# Mutating an antibody Fv against a Cro/Cl family transcriptional regulator

The starting design is an antibody Fv that sits against helices and adjoining loops of its target, a Cro/Cl family transcriptional regulator.

Target: MTEEQKPLEALSKAIKAAGSPTELARAVGVTPQNIFNWKRRGIPPEKVPAVVRACGGVVQGYELRPDLPELFPAPNKAA

Starting design: VH: QVQLVQSGAEVKKPGASVKVSCKASGYTFTEYFINWVRQAPGQGLEWMGDIDPENGNTQYDKKFQGRVTMTRDTSISTAYMELSRLRSDDTAVYYCARSPGGFSSHPGLDVWGQGTTVTVSS VL: DIQMTQSPSFLSASVGDRVTITCRASQGIANRLAWYQQKPEKAPKRLIYAASSLDSGVPSRFSGSGSGTEFTLTISSLQPEDFATYYCQQYLGTPWTFGQGTKLEIK

All structures and outcomes here are computed, and none has been measured. Binder residues carry H: (heavy) or L: (light), target residues have no prefix, and numbering is sequential along each chain.

The heavy chain surrounds two target arginines. H:F33 lies against both, H:D52 forms a salt bridge with R40, and H:D50 forms one with R41. On the light chain, L:R32 pairs with D67, while L:L92 rests against P45, L68 and L71. Each round mutates the template, the best design so far.

## Round 1: H:F33->D and H:N57->D

How should this variant rank against the template?

Result: Far below it in predicted binding. H:F33 covers R40 and R41 in the template, and H:N57 hydrogen-bonds to N37 and R41. The variant cannot be placed reliably, although aspartates might seem natural partners for arginines.

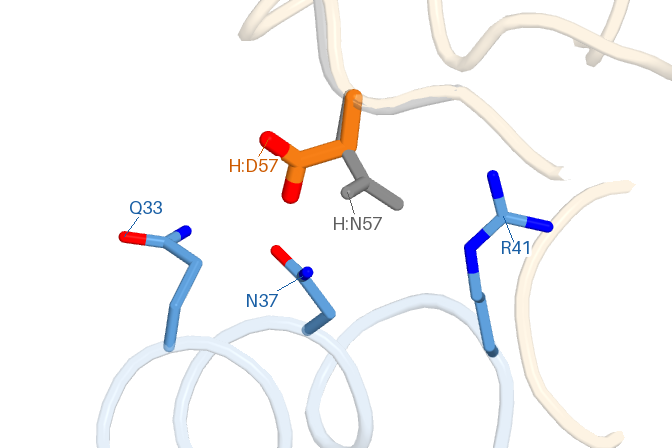
H:N57->D, laid onto the earlier pose near Q33, N37 and R41, with the old side chain gray, the new one orange and target residues blue. In every panel, a dashed line is a polar contact in that particular model; the text counts only contacts that most of the models share.

## Round 2: H:G101->P and H:F103->Y

Is this pair deleterious to binding?

Result: No, it is predicted to be advantageous, and it enters the template. H:101 only grazes R40 either way, though proline may stiffen CDR-H3. The tyrosine keeps P7 and G42, trades L8 and K39 for E4 and R65, and hydrogen-bonds to the I43 backbone. H:N57 loses its bond to N37. Neither mutation can be credited alone.

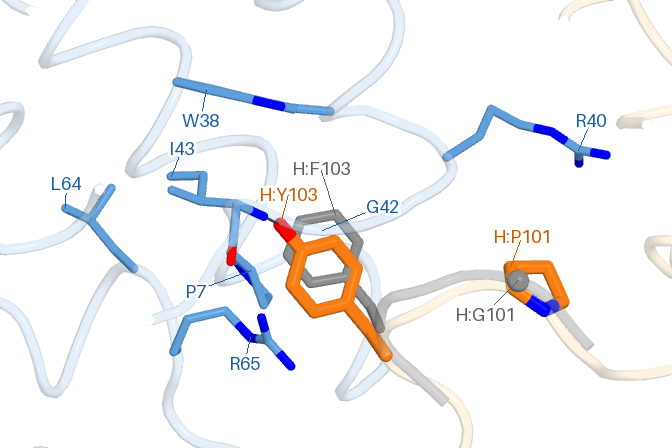
H:G101->P and H:F103->Y near P7, R40, G42, I43 and R65.

## Round 3: H:D50->N

Does the Fv bind better with H:D50->N?

Result: No, modelled binding is worse. The salt bridge from this CDR-H2 position to R41 becomes a hydrogen bond, and H:Q59 adds another. Neutral bonds apparently cannot replace the charge pair.

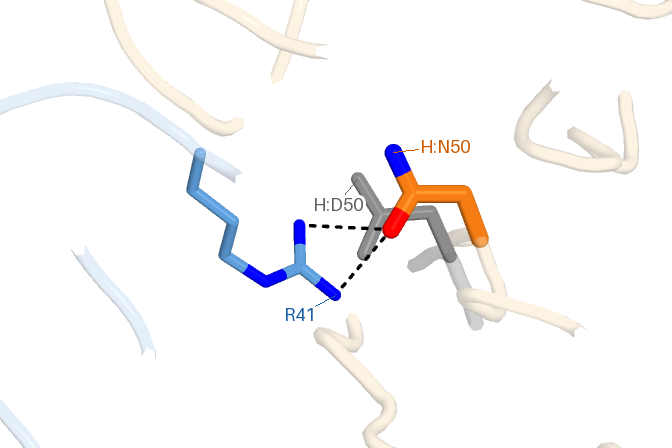
H:D50->N beside R41.

## Round 4: H:D50->K

Does H:D50->K reduce affinity?

Result: Yes, predicted affinity falls sharply. The acid that pairs with R41 is gone, and no dependable binding arrangement emerges. A long, positive lysine probably crowds and repels the arginine.

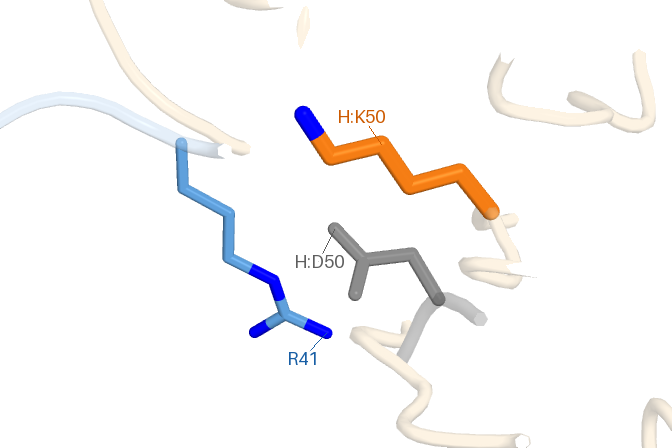
H:D50->K beside R41.

## Round 5: L:I29->V

If built, would this variant beat the template at binding?

Result: Most likely yes, by prediction, and the valine is carried forward. Neither side chain holds a lasting target contact, and H:Y103 loses touch with E4. The contacts do not explain why trimming this CDR-L1 residue helps.

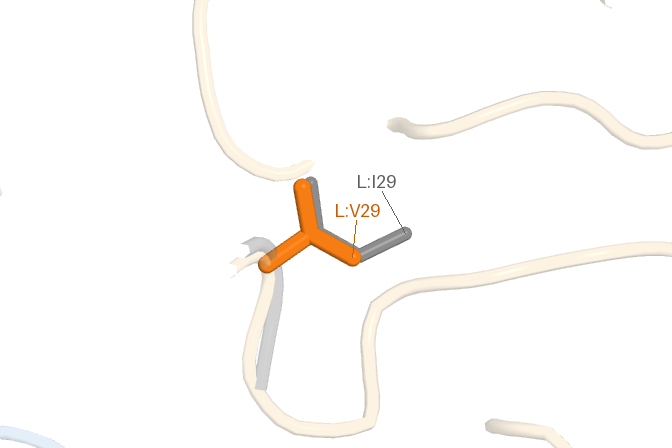
L:I29->V, with no target residue close enough to draw.

## Round 6: H:F33->L and H:G102->A

Where should this pair rank relative to the template?

Result: Below it in computed binding. Leucine in CDR-H1 only brushes the arginines that phenylalanine covers. H:A102 keeps the backbone bond to R40 and adds contact with R41. CDR-H2 gains contacts with F36, but H:N57 loses its packing against N37 and a hydrogen bond to R41. Either the lost ring or the added methyl could be responsible.

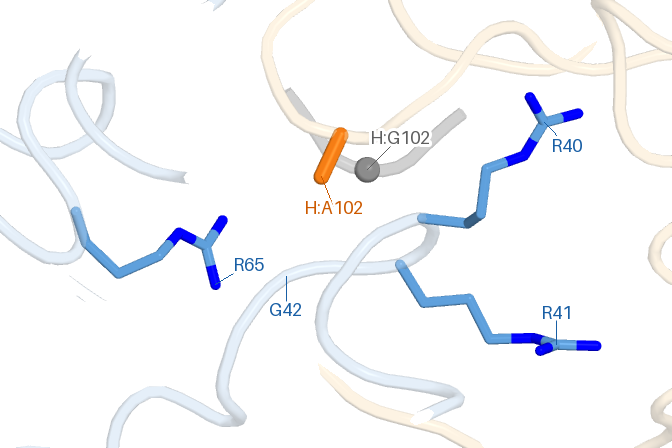
H:G102->A near R40, R41, G42 and R65.

## Round 7: H:N57->Q and H:Y103->F

Are these mutations deleterious to binding?

Result: Yes, they are predicted to be. Glutamine still touches N37 and hydrogen-bonds to R41, but the bond from the H:57 backbone to R41 disappears. H:F103 keeps the tyrosine's packing partners and adds E4. The longer amide may fit CDR-H2 less well, though its effect is not isolated.

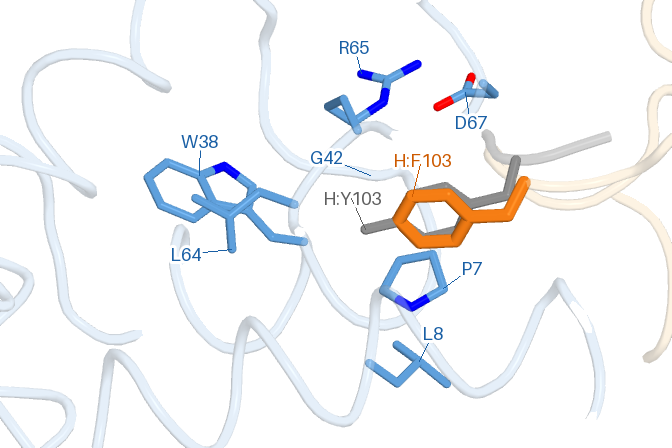
H:Y103->F near P7, L8, G42 and R65.

## Round 8: L:G93->Y

Does the Fv bind better with L:G93->Y?

Result: Yes, predicted binding is better, and the mutation joins the template. Glycine makes no consistent contact, whereas tyrosine leans against P45. Aromatic rings suit proline's flat, nonpolar face, so this plausibly extends the CDR-L3 patch begun by L:L92.

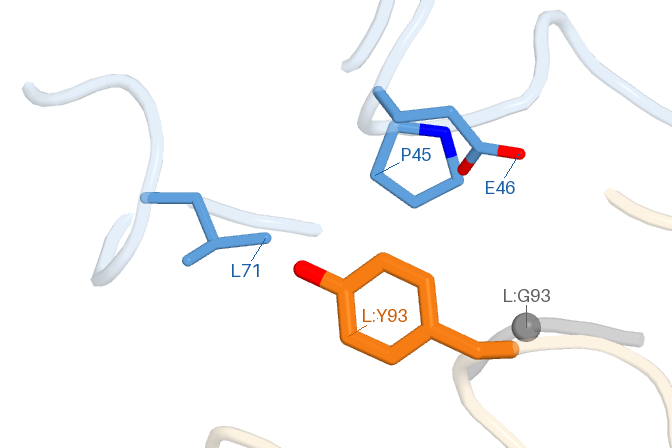
L:G93->Y near P45, E46 and L71.

## Round 9: H:F33->D

Does H:F33->D alone reduce affinity?

Result: Yes, computed affinity drops steeply. Without the ring against R40 and R41, the Fv has no trustworthy placement. This position seems to need a broad packing surface more than a complementary charge.

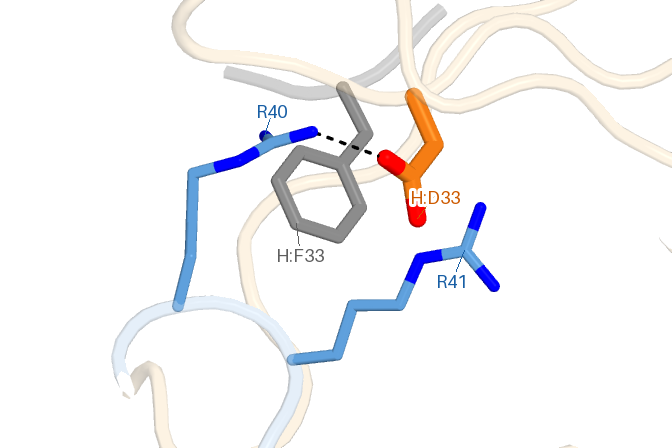
H:F33->D beside R40 and R41.

## Round 10: H:D50->W

Would this variant, once made, outbind the template?

Result: Probably not; it is expected to fall far short. The R41 salt bridge loses its acid, and the complex cannot be modelled with confidence. The uncharged indole is likely too bulky here.

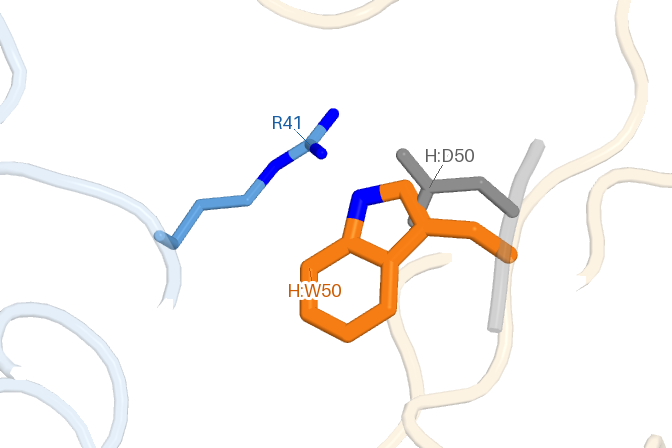
H:D50->W beside R41.

## Round 11: H:F33->Y

How should H:F33->Y rank against the template?

Result: Far below it in predicted binding. Tyrosine hydrogen-bonds to the backbones of R40 and R41 and still lies against R41, but no longer against R40. Accommodating the hydroxyl may displace the ring, costing more than the new bonds return.

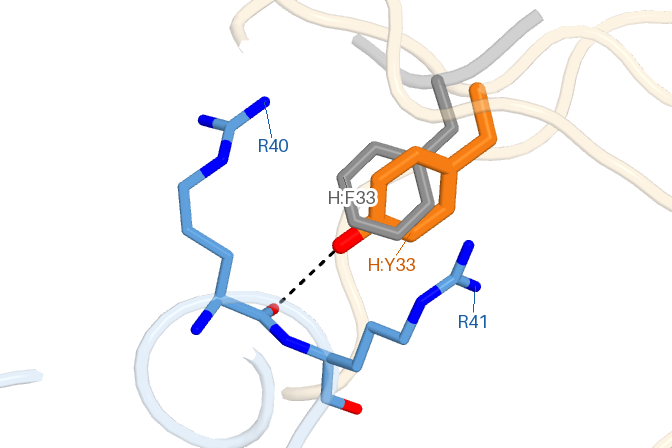
H:F33->Y beside R40 and R41.

## Round 12: H:D50->E

Is H:D50->E deleterious to binding?

Result: Yes, severely so in the prediction. Glutamate keeps the salt bridge and presses against R41, while H:N57 loses a hydrogen bond to that arginine. The extra methylene probably disturbs a closely fitted network, so length seems to matter along with charge.

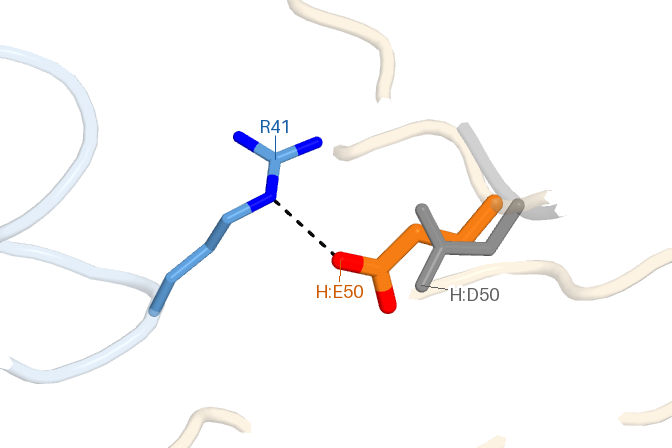
H:D50->E beside R41.

## Round 13: H:E54->D and H:S99->D

Does the Fv bind better with these two aspartates?

Result: No, it is modelled as binding worse. H:54 in CDR-H2 rests against R40 before and after, and H:99 in CDR-H3 has no persistent target contact in either form. The contacts leave the decline unexplained.

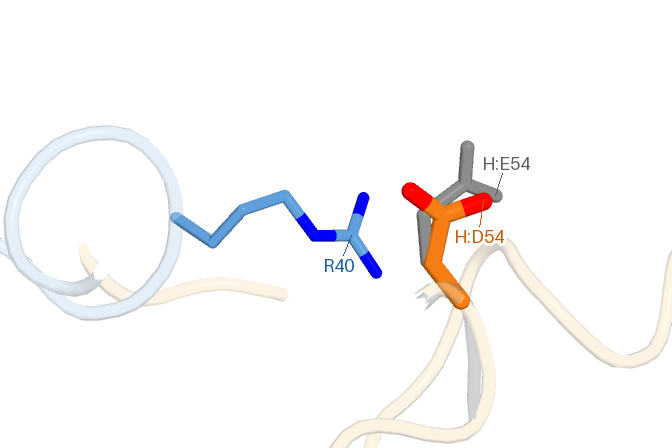
H:E54->D beside R40.

## Round 14: H:P101->Q and H:Y103->I

Does this pair reduce affinity?

Result: No, predicted affinity seems steady, and the template stays. Glutamine meets R40 more fully than proline does. Isoleucine keeps P7 and G42, exchanges R65 for L8, and bonds to E4 through its backbone. Nearby H:S104 gains hydrogen bonds to E3 and E4. Gains and losses may cancel.

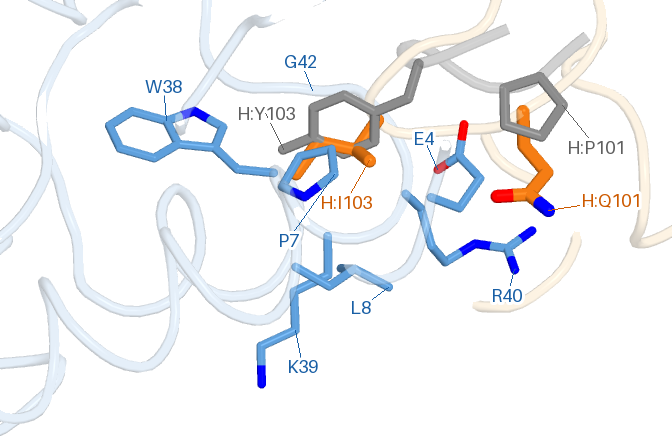
H:P101->Q and H:Y103->I near E4, P7, L8, R40 and G42.

## Round 15: H:F33->W and H:Y103->A

Assuming this variant were built, would it beat the template?

Result: Probably not; its predicted binding is far worse. No reliable docking emerges. Tryptophan may overfill the space beside R40 and R41, while alanine removes the ring that meets P7, G42 and R65. The two effects cannot be separated.

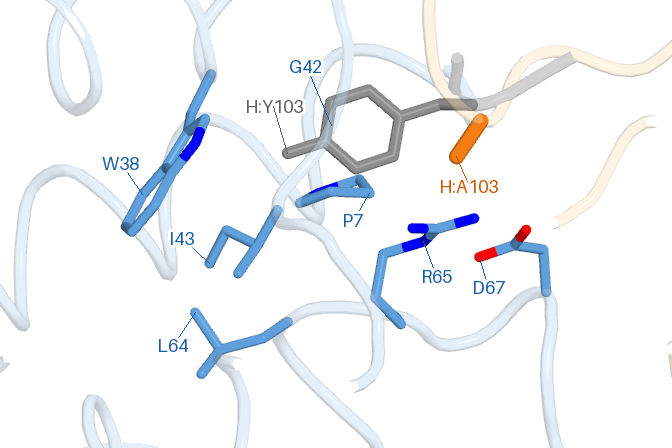
H:Y103->A near P7, G42 and R65.

## Round 16: H:T58->Y and H:Y103->W

Where does this variant rank against the template?

Result: About level in predicted binding, so the template is unchanged. H:58 in CDR-H2 only skims R41 with either side chain. Tryptophan keeps P7 and G42, gives up R65, reaches E4, L8 and K39, and hydrogen-bonds to the K39 backbone. This site appears to have room for several large side chains.

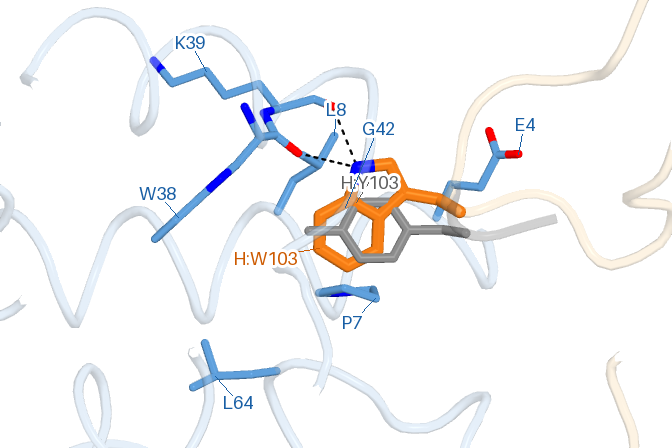
H:Y103->W near E4, P7, L8, K39 and G42.

## The design with H:G101->P, H:F103->Y, L:I29->V and L:G93->Y

The best design overall is the template from round 8. Its predicted binding is far better than the start's, and its interface is modelled with moderate confidence.

Final design: VH: QVQLVQSGAEVKKPGASVKVSCKASGYTFTEYFINWVRQAPGQGLEWMGDIDPENGNTQYDKKFQGRVTMTRDTSISTAYMELSRLRSDDTAVYYCARSPPGYSSHPGLDVWGQGTTVTVSS VL: DIQMTQSPSFLSASVGDRVTITCRASQGVANRLAWYQQKPEKAPKRLIYAASSLDSGVPSRFSGSGSGTEFTLTISSLQPEDFATYYCQQYLYTPWTFGQGTKLEIK

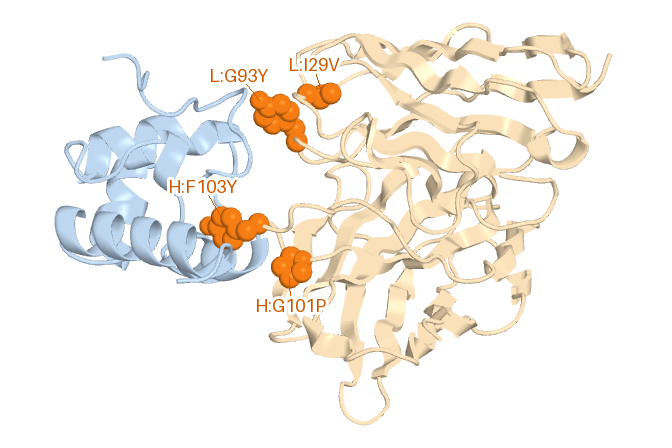
The final complex, with the target pale blue, the binder pale orange and side chains that differ from the start as orange spheres.

## What this target wants

The predictions favor a close fit around R40 and R41, with phenylalanine at H:33 and a short acid, aspartate, at H:50. The H:D52 salt bridge, the H:N57 hydrogen bonds and the backbones of H:T30 and H:G102 complete that arrangement.

Farther out, they favor a large, mostly nonpolar residue at H:103 against P7 and G42. Tyrosine serves alongside H:P101, and variants carrying isoleucine or tryptophan with a second mutation do about as well. The preferred light chain has valine at L:29 and tyrosine at L:93 against P45. It also retains L:L92 and the L:R32 salt bridge to D67, neither of which is varied here.

The predictions argue against removing or reversing the charge at H:50, lengthening that side chain, or replacing H:F33. Even glutamate at H:50 and tyrosine at H:33, which look conservative and add contacts, are expected to weaken binding greatly.